# Reading a nanobody interface against a Pseudoclavibacter DUF559 protein

The target, a DUF559 domain-containing protein from an unclassified Pseudoclavibacter, possibly one domain of it: MPPTAHVYTLGDLPVCDVRTTWRMLADVPHYSDADLVAVGDFLVCRAELRADGRQPFAGPRELVEWTGSLSGRSCRRMRQVARLVHDGSQSPMESLTRLLLLEAGLPEPELNADIYDRAGGHLARADLLYRVQRVIPEFDGDQHRTSRAQHARDRERLKALRNEGYEVVQADLRTLTDARAGQEFVAEVERALVQRGMRR

The starting nanobody (VHH): QVQLVESGGGLVQAGGSLRLSCAASGSDFRLTLMGWYRQAPGKQREVVATSRRLFSPEYADSVKGRFTISRDNDKNTVDLQMNNLKPEDTADYYCRAEYRRFGEPPLDYWGQGTQVTVSS

A model of the two together, with the target as the first chain:
Amino acid sequence: MPPTAHVYTLGDLPVCDVRTTWRMLADVPHYSDADLVAVGDFLVCRAELRADGRQPFAGPRELVEWTGSLSGRSCRRMRQVARLVHDGSQSPMESLTRLLLLEAGLPEPELNADIYDRAGGHLARADLLYRVQRVIPEFDGDQHRTSRAQHARDRERLKALRNEGYEVVQADLRTLTDARAGQEFVAEVERALVQRGMRR
Amino acid sequence: QVQLVESGGGLVQAGGSLRLSCAASGSDFRLTLMGWYRQAPGKQREVVATSRRLFSPEYADSVKGRFTISRDNDKNTVDLQMNNLKPEDTADYYCRAEYRRFGEPPLDYWGQGTQVTVSS
């Protein structure tokens, strides 16, 4: 396929492949760079993390190379966005939580990282992990829609993590939509990292 | 040291438009937040709009739909497009920038201000 874009029609309307569609979102005024990264994260999400198990639409390095070949409106924006894309995010909320930390100058965490206890048993898979410091920033979306059994499992998971020395710092939707709440969340993560020996 | 220089203020009739601009110069420090604040005579300084590096801007309720903040992270500039101006928008407008680095307290920088007067 020689061109960098494929145009298809649906009736009389032209449609583009997924990469071109992603690039065109950069021309829509209300999408933030974080939103564009979250879409990119979806496009590159590894098959083992996808609900449908299908191969990603592109690799992260492929998107960086592809955006590097672009010209025209917003291409510089898309090059910057592409460099932030990561194949380890399973949801937009995980993507946005990660970007909130990066925006504040915190180092990039591991994504979808397995945690093992001292006996070598699987303890948990953290959406975001600062492994050396044992800090887990975590998005907690909707506590009111989970069953009693799921609430109990969540409490036991958190207890097990704490017993192994991990500190879980939770974000919610307000954290991602209110700048002050976001700053408070980042400050709590930063405090935990500093207290556990991370240096600037 | 970061220095902030505002421009674009002036006198305008109600219903008119102005565009304020703020340029940050100096240090290589990466700015995490830039924004516009205002202070009317006899009142406390209030936030008008803030722009983050990666996330959507936030606006005071009184200016939503009329003002648009835009940011150029490469040039370290932030502009405020003010449409449908009202007399209550009359104030000194100040640019603010925040530097944040891991493990250090955040640093705030303020411009000198630019006057906006909206006549009836």

The site was largely helical. On the target, A34, L84, L96, L99 and L100 offered a hydrophobic surface beside acidic E103, which the binder met with CDR2. CDR3 reached another patch, formed by target L106, E190, V194 and M198 to R200. Residues are numbered sequentially along each chain, without an antibody numbering scheme.

All structures and outcomes here were computed, and none was measured. Each variant was compared with the parent sequence, the best design up to that point.

## 1. F55Y

Binder F55, in CDR2, lay against target A34, L96, L99, L100 and E103. Under F55Y, the interface was predicted to become far weaker. The tyrosine moved to target T175 through A179, hydrogen bonding to the T175 backbone, and binder R52 lost its salt bridge to target E103. The leucine-lined site probably could not accommodate a hydroxyl.

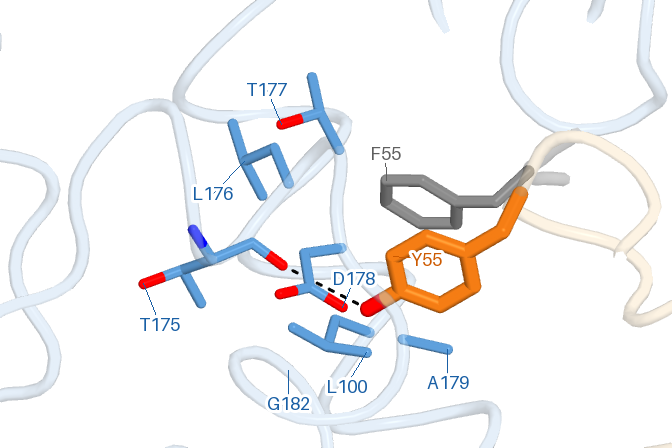
F55Y near target L100 and T175 to A179, with the old binder laid onto the new pose, the old side chain gray, the new one orange and target residues blue. Only one of the repeated predictions is pictured each time, with dashes for its possible hydrogen bonds; only those that persist from model to model count as bonds in the text.

## 2. R30S, F102M and E104I

Binder R30 grazed target L102 and E103, F102 filled the patch around target V194, and E104 formed a salt bridge with target R200. Our calculations indicated that these changes together were roughly neutral toward complex formation. S30 made no steady contact and I104 only brushed target E190. M102 still met target L106, E190 and M198, so a flexible hydrophobic chain could apparently cover part of the ring's role.

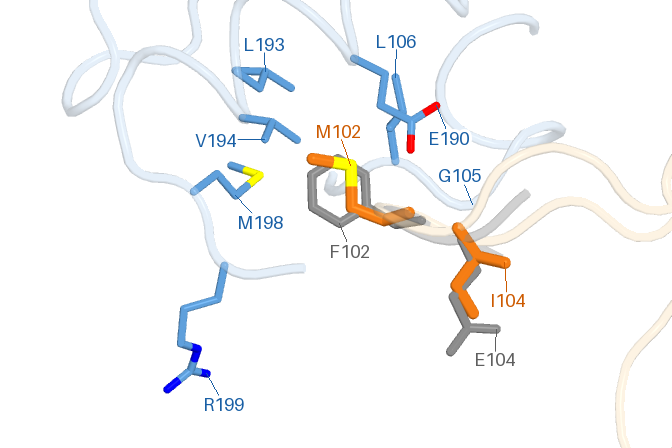
F102M and E104I with target L106, E190, V194 and M198.

## 3. L54R, E98T and F102V

Binder L54 rested on target L84, L99 and E103, E98 skimmed target Q183, and F102 occupied its patch. The predicted verdict was a large loss, with no reliable pose. A charge among leucines or a valine too short for the patch could each have been responsible.

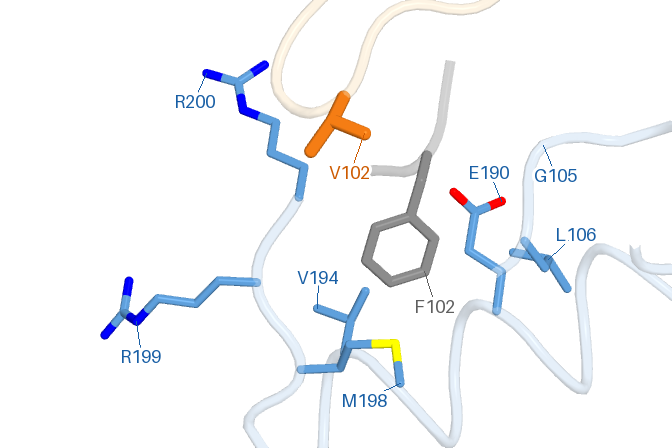
F102V, laid onto the parent's pose, with target L106, E190, V194 and M198.

## 4. E58D, F102M and G103A

Binder E58 hydrogen bonded to the backbone of target A179, the G103 backbone bonded to target E190, and F102 sat in its patch. Under these changes, the modelled interface became weaker. Both hydrogen bonds disappeared, while M102 touched target E190, M198 and R200. Since variant 2 had tolerated methionine, the shorter D58 or less flexible A103 seemed likelier causes.

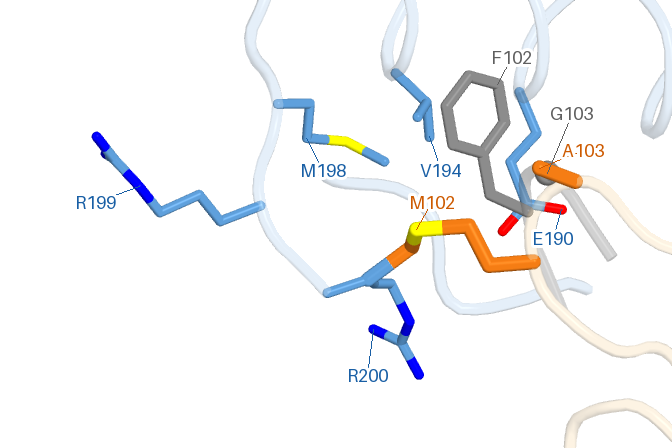
F102M and G103A near target E190, M198 and R200, with the old binder laid onto the new pose.

## 5. L54Y

Besides touching target L84, L99 and E103, binder L54 made backbone hydrogen bonds with target D33, A34 and E103. Our calculations indicated that L54Y favored complex formation, and it was carried forward. Tyrosine kept these contacts and also reached target L102, probably because its ring covered more of the hydrophobic surface.

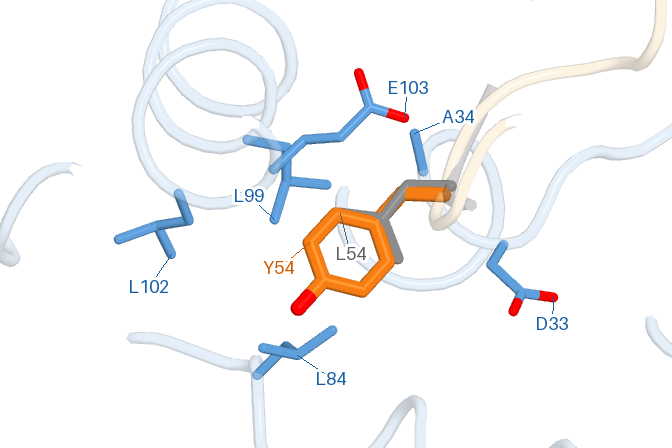
L54Y with target D33, A34, L84, L99, L102 and E103.

## 6. R30T, F55K and F102Q

Binder R30 grazed target L102, while F55 and F102 each lay in a largely hydrophobic patch. The prediction was a large loss, and no dependable pose emerged. Polar replacements for both rings plausibly removed two anchors at once, though no single change could be blamed.

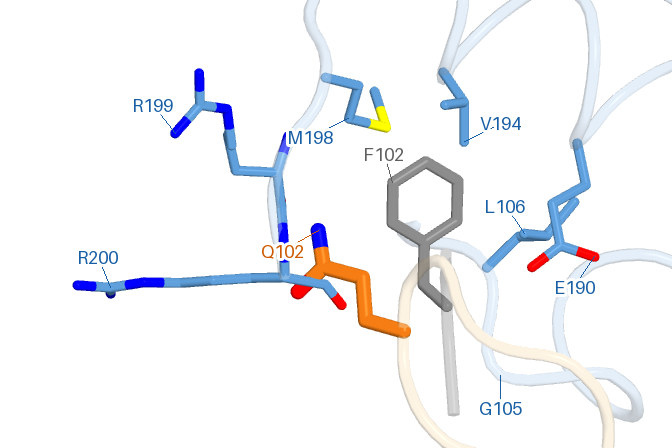
F102Q, laid onto the parent's pose, with target L106, V194 and M198.

## 7. R101Q

Binder R101, in CDR3, only brushed target E190. Under R101Q, the interface was predicted to become neither stronger nor weaker. Glutamine settled against target R200, and a salt bridge between binder D72 and target R76 was lost. Position 101 appeared peripheral.

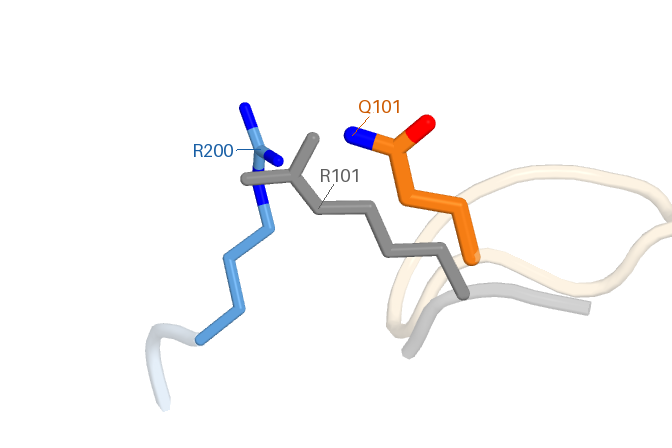
R101Q beside target R200.

## 8. E104R

In this parent sequence, binder E104 made only glancing contact with target E190. Our calculations indicated that E104R was about neutral. Arginine found no steady partner, although binder R100 gained a hydrogen bond to the backbone of target A104. Charge probably mattered little so far from the target's surface.

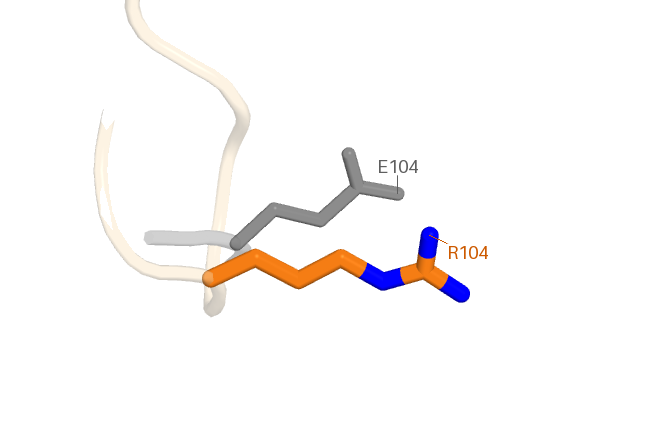
E104R, with no target residue close enough to be drawn.

## 9. R52K, R53N and F55L

All three binder residues touched target E103: R52 through a salt bridge, R53 partly through a backbone hydrogen bond, and F55 from its leucine-lined site. The computed verdict was a large loss, without a credible pose. Even conservative changes alter shape: lysine lacks arginine's broad hydrogen-bonding head, and leucine lacks a flat ring. Their effects could not be separated from that of R53N.

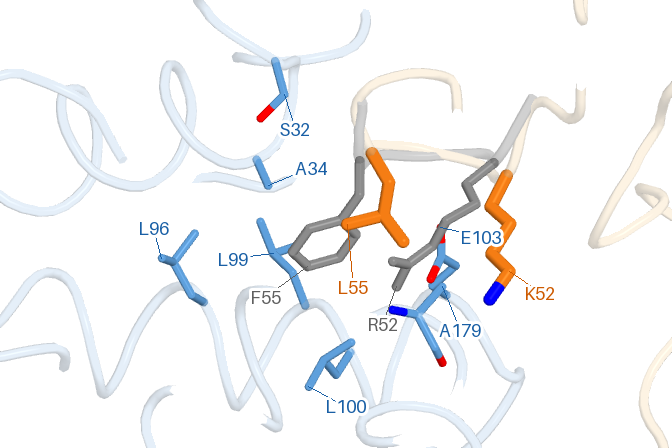
F55L and R52K, laid onto the parent's pose, with target L99, L100, E103 and A179.

## 10. Y54E, F55L and R100K

Binder Y54 and F55 covered the leucines around target L99, while R100 skimmed target A104, Q183 and E190. Under these changes, the predicted interface became far weaker, and the binder could not be placed with confidence. A glutamate among leucines and near acidic target E103 was a plausible cause, as was the loss of the ring at 55.

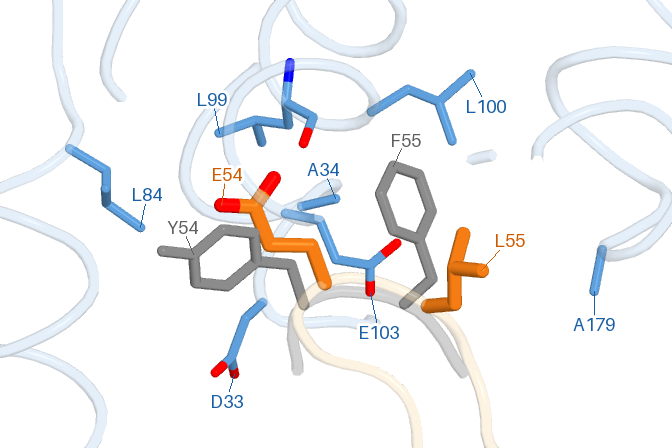
Y54E and F55L, laid onto the parent's pose, with target L84, L99, L100 and E103.

## 11. Y54P

Binder Y54 supplied both a ring against the target's leucines and backbone bonds to target D33, A34 and E103. Our calculations indicated that Y54P strongly disfavored complex formation, leaving no trustworthy pose. Proline lacks an amide hydrogen and restricts the backbone, so it probably disrupted those bonds while removing the aromatic surface.

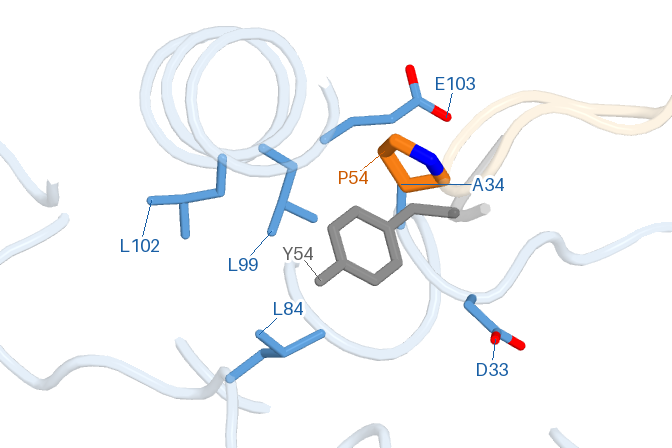
Y54P, laid onto the parent's pose, with target D33, A34, L99 and E103.

## 12. R53L

Binder R53 leaned on target E103 and bonded to it through the backbone, without forming a salt bridge. The prediction for R53L was a gain, and this variant became the parent sequence. Leucine made the same contacts, so they did not explain the improvement. Perhaps a compact nonpolar chain gave the same packing with less flexibility.

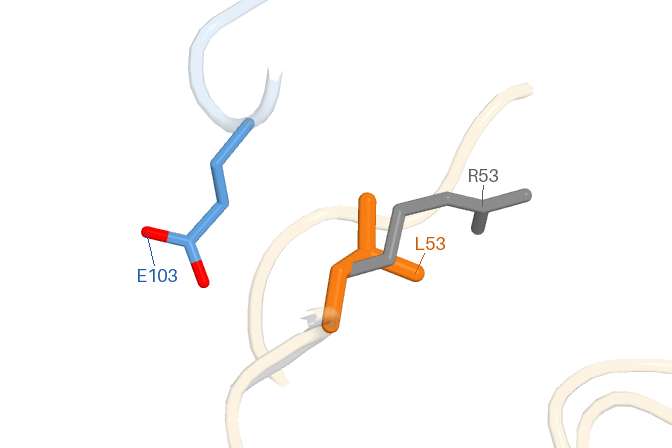
R53L beside target E103.

## 13. Y54F

The ring of binder Y54 touched target L84, L99, L102 and E103. Under Y54F, the modelled interface was about as strong as before, and tyrosine stayed. Phenylalanine preserved every contact, and binder E104 gained a salt bridge with target R200. This suggested that the ring, rather than the hydroxyl, accounted for the benefit of L54Y.

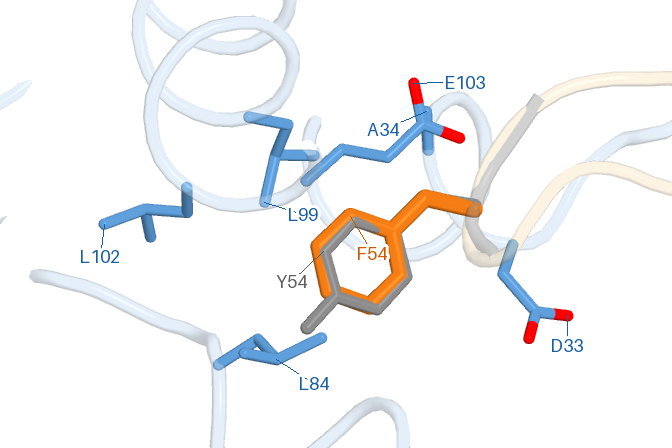
Y54F with target L84, L99, L102 and E103.

## 14. L53G

Binder L53 lay against target E103 and hydrogen bonded to it through the backbone. Our calculations indicated that L53G strongly disfavored complex formation. The bond survived but the packing vanished, and binder R30 lost its hydrogen bonds to the backbone of target L102 and E103. A side chain here probably both covered E103 and steadied the loop.

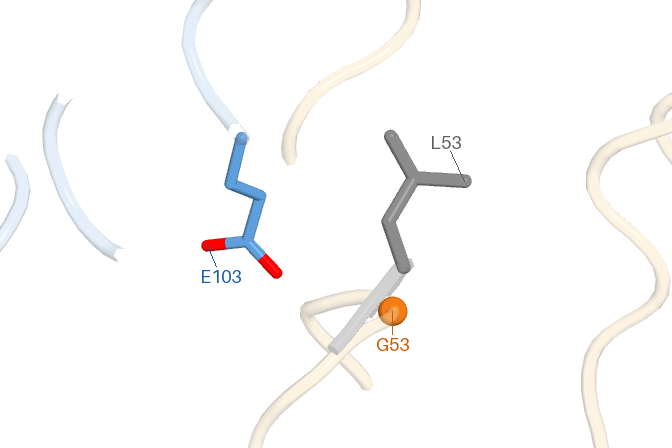
L53G beside target E103.

## 15. R30N, L31F and E104R

In CDR1, binder R30 bonded to the backbone of target L102 and E103, while L31 had no steady target contact. Binder E104 grazed target R200. The predicted verdict was a gain, and all three changes were kept. Neither N30 nor F31 touched the target steadily. R104 lay against target R200 despite their like charges, while binder R101 was no longer close to that arginine. These contacts did not explain the gain, and no change could be credited alone.

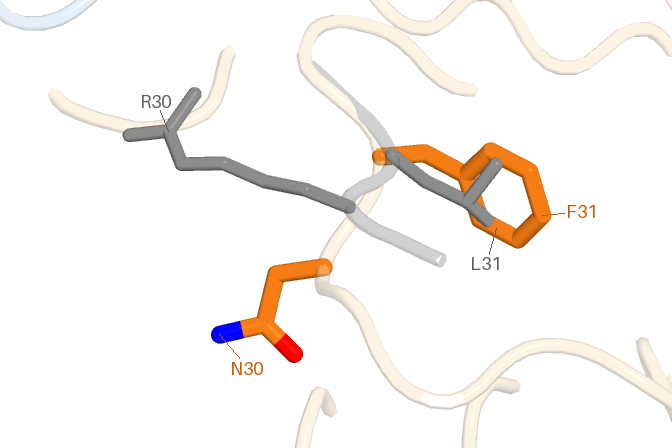
R30N and L31F, with the old binder laid onto the new pose and no target residue close enough to be drawn.

## 16. R104N

Binder R104 rested on target R200, bringing two positive charges together. Under R104N, the interface was predicted to remain about as strong. Asparagine merely brushed target E190. Lost packing may have offset the relief of repulsion, or both may have been minor.

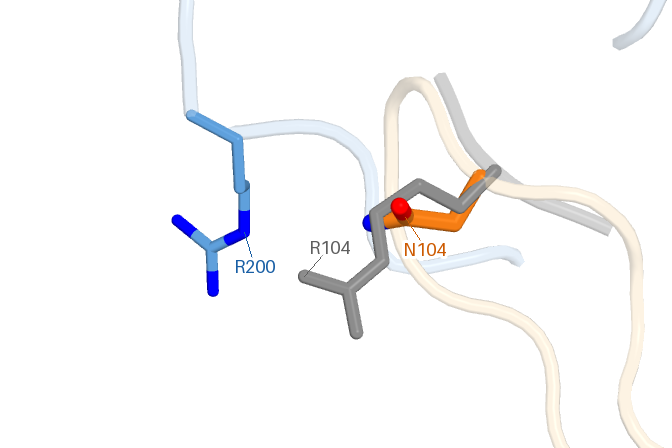
R104N near target R200.

## 17. F102Y

Binder F102 nestled among target L106, E190, L193, V194 and M198 to R200. Our calculations indicated that F102Y disfavored complex formation. Tyrosine shifted to touch target P107 and M198, with a backbone bond to target G105, and binder G103 lost its bond to target E190. As at position 55, the hydroxyl seemed to displace the ring from a snug site.

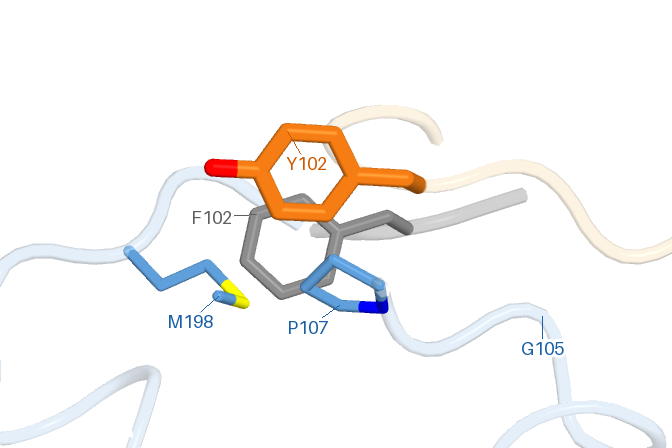
F102Y with target G105, P107 and M198, with the old binder laid onto the new pose.

## 18. R104Y

Binder R104 still lay against target R200. The computed verdict on R104Y was neutral, so arginine stayed. Tyrosine also rested on R200, without the like charge, while binder E58 came near acidic target D178. Position 104 again appeared permissive.

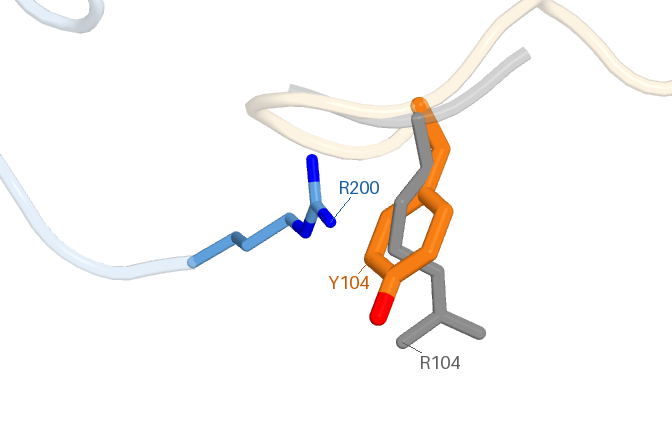
R104Y beside target R200.

## The best design and what the target wants

The best design was variant 15, carrying R30N, L31F, R53L, L54Y and E104R. It was predicted to bind far better than the starting nanobody, with a confidently modelled interface.

Its sequence: QVQLVESGGGLVQAGGSLRLSCAASGSDFNFTLMGWYRQAPGKQREVVATSRLYFSPEYADSVKGRFTISRDNDKNTVDLQMNNLKPEDTADYYCRAEYRRFGRPPLDYWGQGTQVTVSS

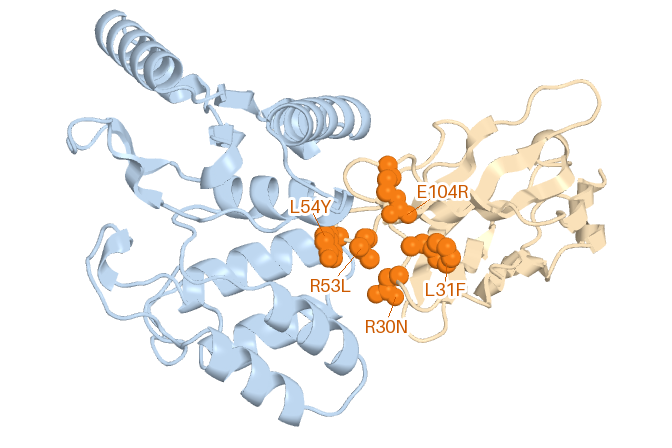
The whole final complex, with the target pale blue, the binder pale orange and the side chains that differ from the start as orange spheres.

The predictions favored a binder anchored in both hydrophobic patches. In CDR2, they favored tyrosine or phenylalanine at 54, with its backbone free to bond to target D33, A34 and E103, and phenylalanine at 55 against target L99 and L100. Leucine was preferred at 53, next to the retained salt bridge between binder R52 and target E103. In CDR3, phenylalanine at 102 suited the patch around target V194, with methionine tolerated in one combination. Binder G103 kept a backbone bond to target E190, although neither it nor R52 was changed alone.

Binder positions 101 and 104 tolerated the alternatives tried. The predictions argued against tyrosine at 55 or 102, proline at 54 and glycine at 53. Less certainly, because these came only in combinations, they also argued against charged residues at 54 or 55, leucine at 55, and valine or glutamine at 102.